Substitution trials on a minibinder against acylphosphatase

The target was an acylphosphatase from Gammaproteobacteria, a small enzyme that hydrolyses acyl phosphates. The site comprised a glycine-containing loop, the helix following it, a proline-rich loop and the C-terminal end of the chain. Every structure and outcome here was computed, and none rests on a binding measurement.

Target sequence: MSRGADSGGSRASEGRVEGRVQGVSFRAAMQAAARRCGAAGWVRNRPDGSVEFLVQGDAAAVQAMLDWARRGPPGASVDAFNARETDPSPGLTDFEVRF

Starting binder, 85 residues: LSPAMRRLARKYLRKGKRTLRKAGKSEKVVRYKARLLRKNIVYFDAQPGATLKAGAEFAKMFILDFVDDAKHVDLDAEPDDGDDD

The two are predicted to dock like this:
């Protein structure tokens, strides 16, 4: 059974970055980037030192956010990046920093 | 940086350094984190749509996220930012 192409609606991706990503204000910078790209979602620090996020929006916005997250803000060092598609969450309209 | 954004940067650099010192961070860490904050404020100001209000919110979030791996610090509880620009 083949996988159909998803050609409609909003897309969502969840992901994690590892490296020097906490203590460098990754979360604040990601929120600012999301507002520039028109993406909704959230970002939070995990106890294991990683940063976890969800980005949602049209395909171009989601891709721009994933590309941004691979680089990180000035001072960050992203050693590992993982992301996967997930179902869009209804009602997400802004990008939230979670503590 | 515009004069207003430069003033904002000085304000939050002072607050950030004080916060780190209260959290027991070494002067090496304080200098490093202060350089990161200044670099990120410059980067923020270069983006489309930067405003003083958004810049202040960014700098506050930067300091909170920045010291989140230490004890929580109430930035409003000790407002000692004698403004002498």
């Amino acid at each position: 059974m083949s996988r159909g192409a998803d050609s409609g609606g909003s897309r969502a991706s969840e992901g994690r970055v590892e490296g020097r990503v906490q203590g460098v204000s990754f979360r604040a910078a990601m929120q600012a980037a999301a507002r520039r790209c028109g993406a909704a979602g959230w970002v939070r620090n995990r106890p294991d030192g990683s940063v976890e996020f969800l980005v949602q929006g049209d395909a171009a916005a989601v891709q721009a956010m994933l590309d941004w997250a691979r680089r990180g803000p000035p001072g960050a060092s992203v050693d590992a990046f993982n992301a996967r598609e997930t179902d869009p969450s209804p009602g997400l309209t802004d990008f939230e920093v979670r503590f | 940086l515009s004069p207003a954004m430069r003033r904002l940067a000085r304000k939050y650099l002072r607050k950030g350094k004080r916060t780190l010192r209260k959290a027991g961070k070494s002067e090496k860490v304080v200098r490093y984190k202060a350089r990161l904050l200044r670099k990120n404020i410059v980067y923020f100001d270069a983006q489309p749509g930067a405003t003083l209000k958004a810049g202040a919110e960014f700098a506050k979030m930067f300091i909170l996220d920045f010291v989140d791996d230490a004890k929580h610090v109430d930035l409003d509880a000790e407002p000692d930012d004698g403004d002498d620009d």

In the starting model, binder helix 2 lay against target Gly23, Val24 and Pro74. Binder helix 3 covered target Ser25, Arg27, Ala28 and Ala29 and reached Val97 and Phe99. All substitutions were in the binder, each made on the best design so far, called the incumbent.

1. The substitution p.Lys60Glu reversed the charge of a helix 3 residue that had no stable contact with the target. After it, the binder showed a predicted gain in affinity over the starting design, and Glu60 was carried forward. The glutamate made no stable contact either, so direct contacts did not explain the gain.

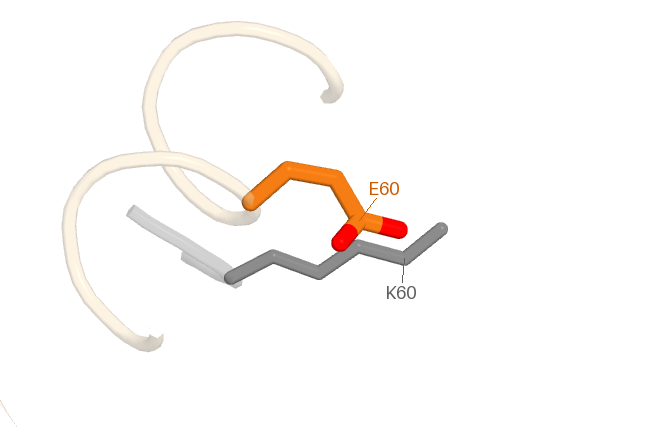
Close-up of p.Lys60Glu, with the old side chain gray and the new one orange; target residues, blue in close-ups, are too distant to be drawn here. The close-ups each come from a single predicted structure, whose polar contacts are dashed; a bond that most other predictions lack is treated as absent in the text.

2. In helix 2, p.Phe44Trp enlarged a ring that rested against target Ala32. Predicted binding by the variant trailed far behind that of the incumbent, and Phe44 stayed. No reliable complex emerged, possibly because the larger indole could not fit against the target helix.

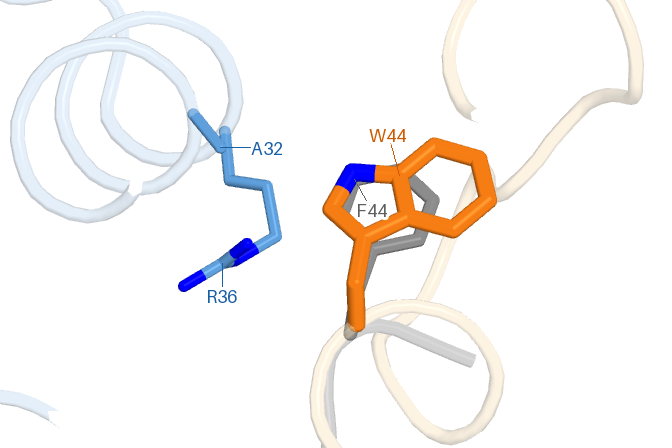
Close-up of p.Phe44Trp with target Ala32 and Arg36.

3. With p.Leu36Ile, the helix 2 leucine lying against target Val24 became its isomer. Under this substitution, modelled affinity went down, and Leu36 was kept. Ile36 still met Val24, and binder Tyr43 gained a hydrogen bond to target Trp68. However, binder Asn40 lost its packing with target Pro74, and binder Glu57 its salt bridge to target Arg35. Branching nearer the backbone may have shifted how the helix sat.

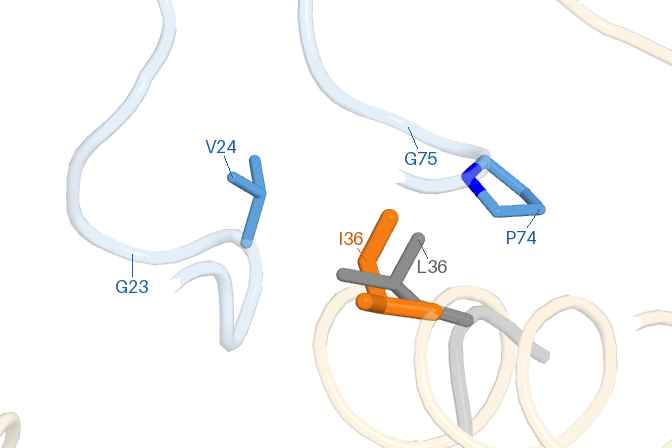
Close-up of p.Leu36Ile with target Gly23, Val24, Pro74 and Gly75.

4. In helix 3, p.Asp65Tyr replaced an aspartate that touched target Ser25 and formed a salt bridge with target Arg27. Recognition of the target was predicted to improve greatly, and the variant became the incumbent. Tyr65 lay against target Ala28, Gln31, Val97 and Phe99 and hydrogen-bonded to Gln31. Binder Lys33 gained a hydrogen bond to target Ser25, while packing around target Ala28, Ala29 and Ala32 was redistributed. Covering a largely nonpolar patch probably outweighed the lost salt bridge in this background.

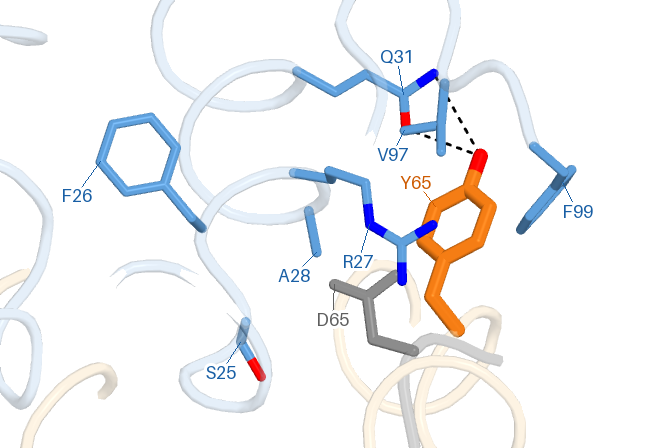
Close-up of p.Asp65Tyr with target Ser25, Arg27, Ala28, Gln31, Val97 and Phe99.

5. The substitution p.Tyr32Val shrank a helix 2 residue that only grazed target Arg20, Gly23 and Val24. The variant lost much of its predicted affinity and was dropped. It had no dependable bound position. Such light contacts hardly explained the loss, although valine's low helix propensity may have contributed.

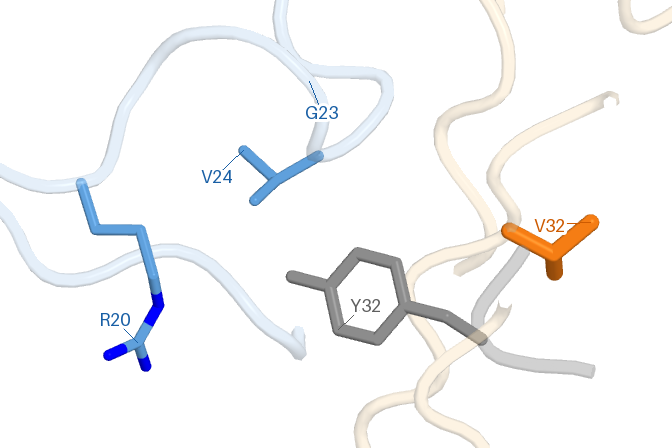
Close-up of p.Tyr32Val, laid onto the earlier design's pose, with target Arg20, Gly23 and Val24.

6. With p.Tyr65Arg, a positive side chain replaced the ring that covered target Ala28, Val97 and Phe99 and hydrogen-bonded to Gln31. Afterwards the binder showed a large computed loss in affinity, so the incumbent kept Tyr65. The complex could not be modelled with confidence. Arginine plausibly suited neither the nonpolar patch nor the like charge of target Arg27.

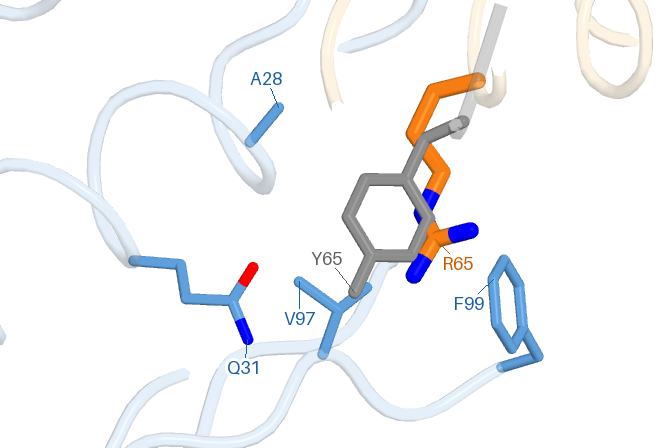
Close-up of p.Tyr65Arg with target Ala28, Gln31, Val97 and Phe99.

7. The combination p.Lys33Asn/p.Gln47Glu/p.Glu78Lys altered helix 2 and two loop positions. Binder Lys33 had hydrogen-bonded to target Ser25 and binder Gln47 to target Arg36, while binder Glu78 had formed a salt bridge with target Arg20. Modelled binding fell far short of the incumbent's, and the set was discarded. No trustworthy arrangement was found. Lys78 may have repelled Arg20, but no substitution was isolated as the cause.

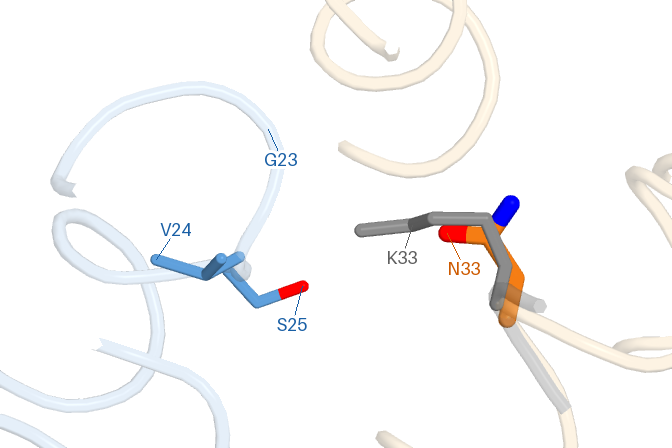
Close-up of p.Lys33Asn with target Gly23, Val24 and Ser25.

8. In helix 2, p.Asn40Leu removed an amide that sat against target Pro74 and hydrogen-bonded to its backbone. Under this change, predicted affinity declined, and Asn40 stayed. Leu40 merely brushed target Ser25, Ala29, Pro73 and Pro74, and binder Phe62 lost its packing with Ser25. New contacts from binder Tyr32, Tyr43 and Phe44 apparently did not make up for the close polar fit of asparagine.

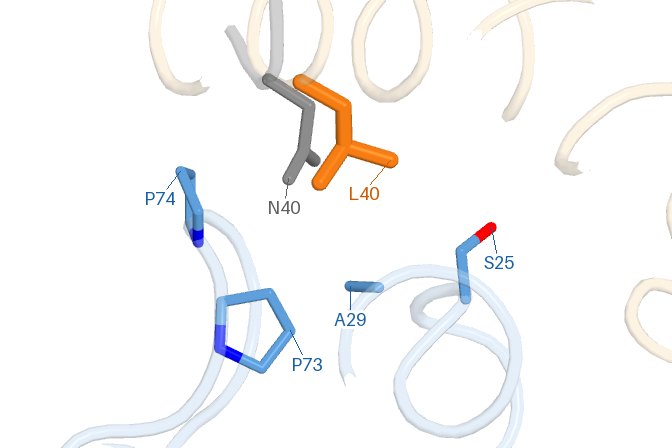
Close-up of p.Asn40Leu with target Ser25, Ala29, Pro73 and Pro74.

9. At the end of helix 3, p.His72Asn replaced a histidine that hydrogen-bonded to target Gln22 and Asn45. Recognition of the target was expected to improve, and Asn72 joined the incumbent. It stayed against Gln22 but made neither hydrogen bond in this model. The contacts did not account for the gain, though a smaller polar residue may have fitted more easily.

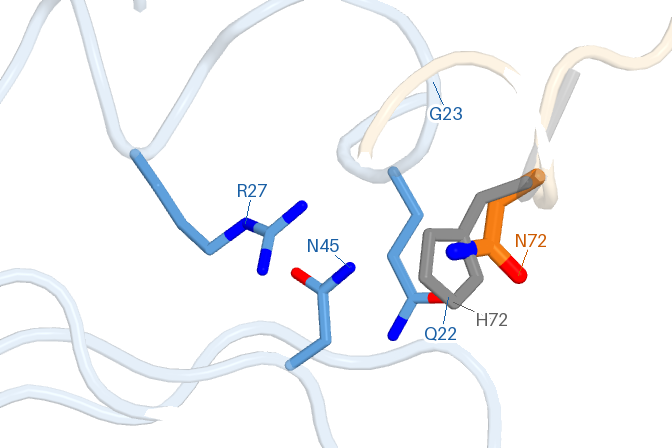
Close-up of p.His72Asn with target Gln22, Gly23, Arg27 and Asn45.

10. The substitution p.Lys33Arg kept the charge of the helix 2 residue that hydrogen-bonded to target Ser25. The variant lost a great deal of computed affinity and was set aside. It yielded no convincing complex. Since charge was conserved, the shape or hydrogen-bonding demands of the guanidinium group may have been responsible.

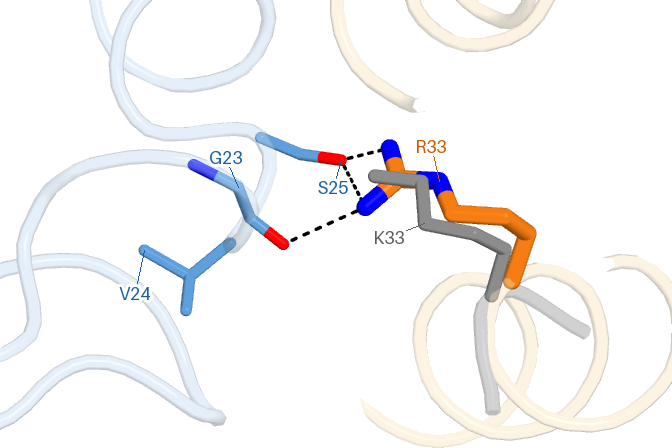
Close-up of p.Lys33Arg with target Gly23, Val24 and Ser25.

11. In p.Leu36Met/p.Tyr65Leu/p.Ala77Met, the old leucine had touched target Val24, and the loop alanine had skimmed target Arg20. The tyrosine had covered target Ala28, Val97 and Phe99 and bonded to Gln31. After these substitutions the binder showed a large predicted loss in affinity, and the incumbent stood. Met36 left Val24 and only grazed target Pro74 and Gly75. Leu65 kept the nonpolar contacts without the hydrogen bond, and Met77 found no lasting partner. Losing the Val24 and Gln31 contacts may have mattered, but the effects were inseparable.

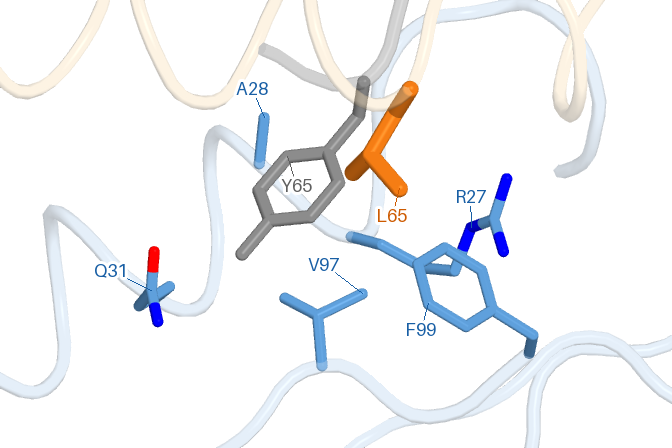
Close-up of p.Tyr65Leu with target Arg27, Ala28, Gln31, Val97 and Phe99.

12. The set p.Leu36Ala/p.Met61Gln/p.Asp69Phe changed the leucine on target Val24 and a helix 3 methionine on target Gln31 and Ala32. It also removed a helix 3 aspartate that hydrogen-bonded to the backbone of target Gly23, Val24 and Ser25 and paired with Arg27. Predicted binding lagged far behind the incumbent's, and nothing was retained. No reliable pose remained, perhaps because nonpolar packing and a polar anchor were disturbed together.

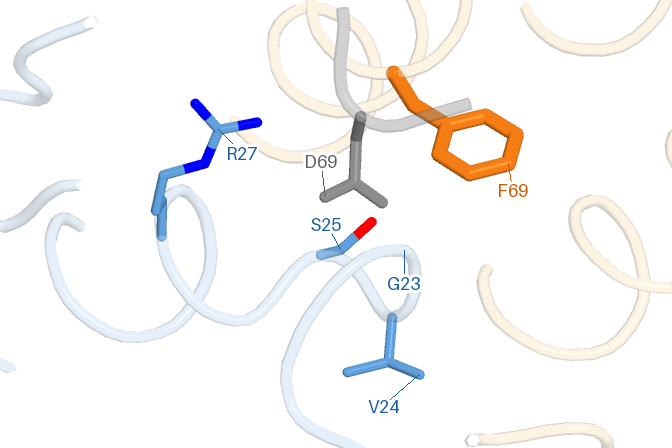
Close-up of p.Asp69Phe, laid onto the earlier design's pose, with target Gly23, Val24, Ser25 and Arg27.

13. On its own, p.Asp69Ser removed the carboxylate that engaged the target's Gly23 to Ser25 backbone and Arg27. Under it, modelled affinity dropped steeply, and Asp69 was kept. The binder could not be placed with confidence. A carboxylate can accept hydrogen bonds from several backbone amides while pairing with arginine, a role that short, neutral serine probably could not fill.

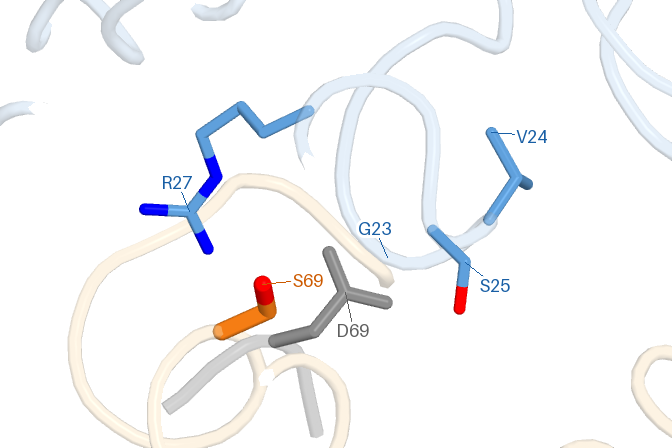
Close-up of p.Asp69Ser, laid onto the earlier design's pose, with target Gly23, Val24, Ser25 and Arg27.

14. Next to it in helix 3, p.Asp68Tyr replaced an aspartate that formed a salt bridge with target Arg27 and touched target Phe99. Recognition was predicted to deteriorate severely, and Asp68 stayed. No well-defined complex resulted. Lost charge pairing, added bulk or both could have been the cause.

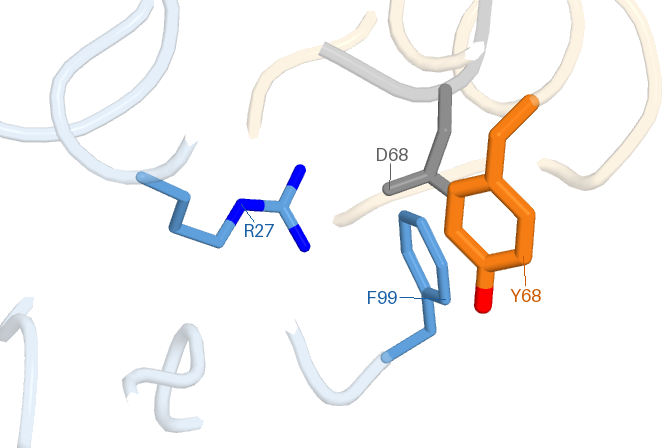
Close-up of p.Asp68Tyr with target Arg27 and Phe99.

15. The combination p.Asn40His/p.Tyr65Asp/p.Ala77Asn changed the asparagine on target Pro74, the tyrosine on target Ala28, Gln31, Val97 and Phe99, and the alanine near target Arg20. The variant lost heavily in predicted affinity and was not kept. His40 hydrogen-bonded to the backbone of target Val24 and Pro74, and Asn77 only brushed Arg20. Asp65 formed a salt bridge with target Arg27, while binder Asp69 lost its own. That exchange may have weakened the Asp69 anchor, though no single substitution could be blamed.

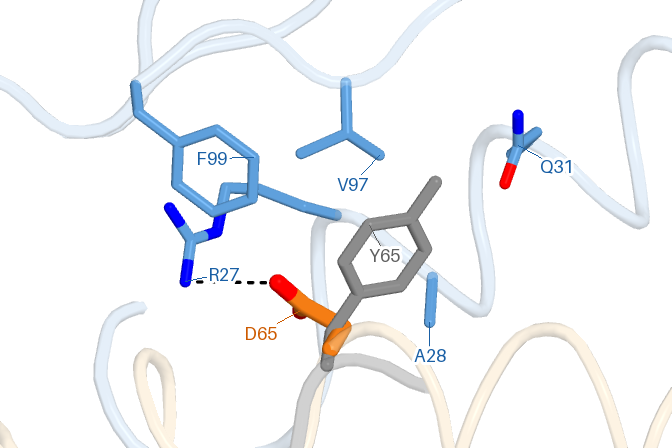
Close-up of p.Tyr65Asp with target Arg27, Ala28, Gln31, Val97 and Phe99.

16. In p.Lys25Gln/p.Lys33Phe/p.Tyr65Asp, binder loop residue Lys25 had lacked a stable target contact, and binder Lys33 had hydrogen-bonded to target Ser25. Tyr65 had occupied the same nonpolar patch beside target Gln31. After these substitutions the binder showed a predicted gain in affinity, and all were carried forward. Neither Gln25 nor Phe33 held a steady contact. Asp65 touched target Ser25, paired with Arg27 and hydrogen-bonded to the backbone of Arg27 and Ala28. Binder Phe44 and Phe58 took over packing on the target's helix alanines from Met61 and Phe62. The backbone bonds of Asp65, absent in trial 15, may have helped, but the gain belonged to the set as a whole.

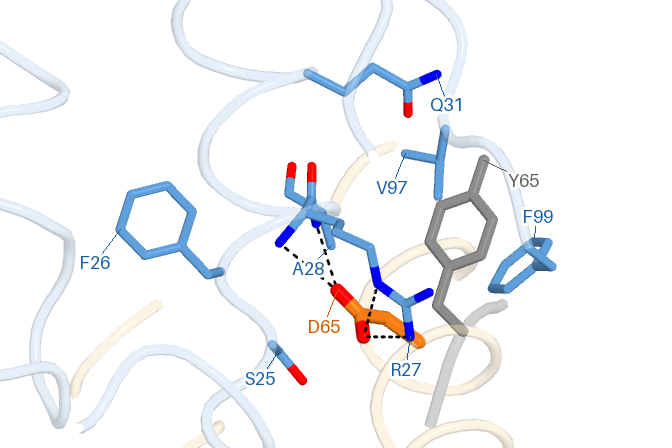
Close-up of p.Tyr65Asp with target Ser25, Phe26, Arg27, Ala28, Gln31, Val97 and Phe99.

The trial 16 variant was the best overall, with a confidently modelled interface and predicted binding far better than at the start. It carried p.Lys25Gln/p.Lys33Phe/p.Lys60Glu/p.His72Asn, position 65 having returned to aspartate.

Final binder: LSPAMRRLARKYLRKGKRTLRKAGQSEKVVRYFARLLRKNIVYFDAQPGATLKAGAEFAEMFILDFVDDAKNVDLDAEPDDGDDD

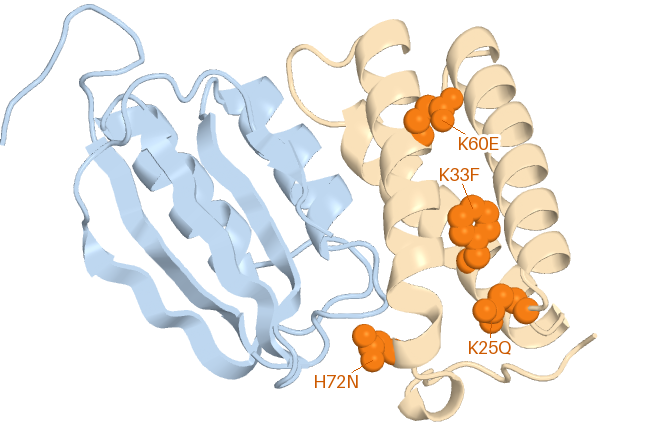
The whole final complex, with the target pale blue, the binder pale orange and side chains that differ from the start as orange spheres.

The predictions favored an acidic face on binder helix 3, with Asp69 at the target's Gly23 loop and Asp68 paired with target Arg27. Binder position 65 depended on its background, accepting either tyrosine over target Val97 and Phe99 or aspartate reaching Arg27 and the nearby backbone. Asparagine was preferred to histidine at binder position 72, beside target Gln22. Nonpolar binder residues Phe44, Phe58 and Met61 covered the target's alanine-rich helix. On binder helix 2, the models favored Tyr32 near target Arg20, Leu36 against target Val24 and Asn40 at target Pro74.

The predictions argued against removing the carboxylates at binder positions 68 and 69, and against arginine at 33 or 65. They also disfavored tryptophan at 44, leucine at 40 and the beta-branched residues tried at 32 and 36.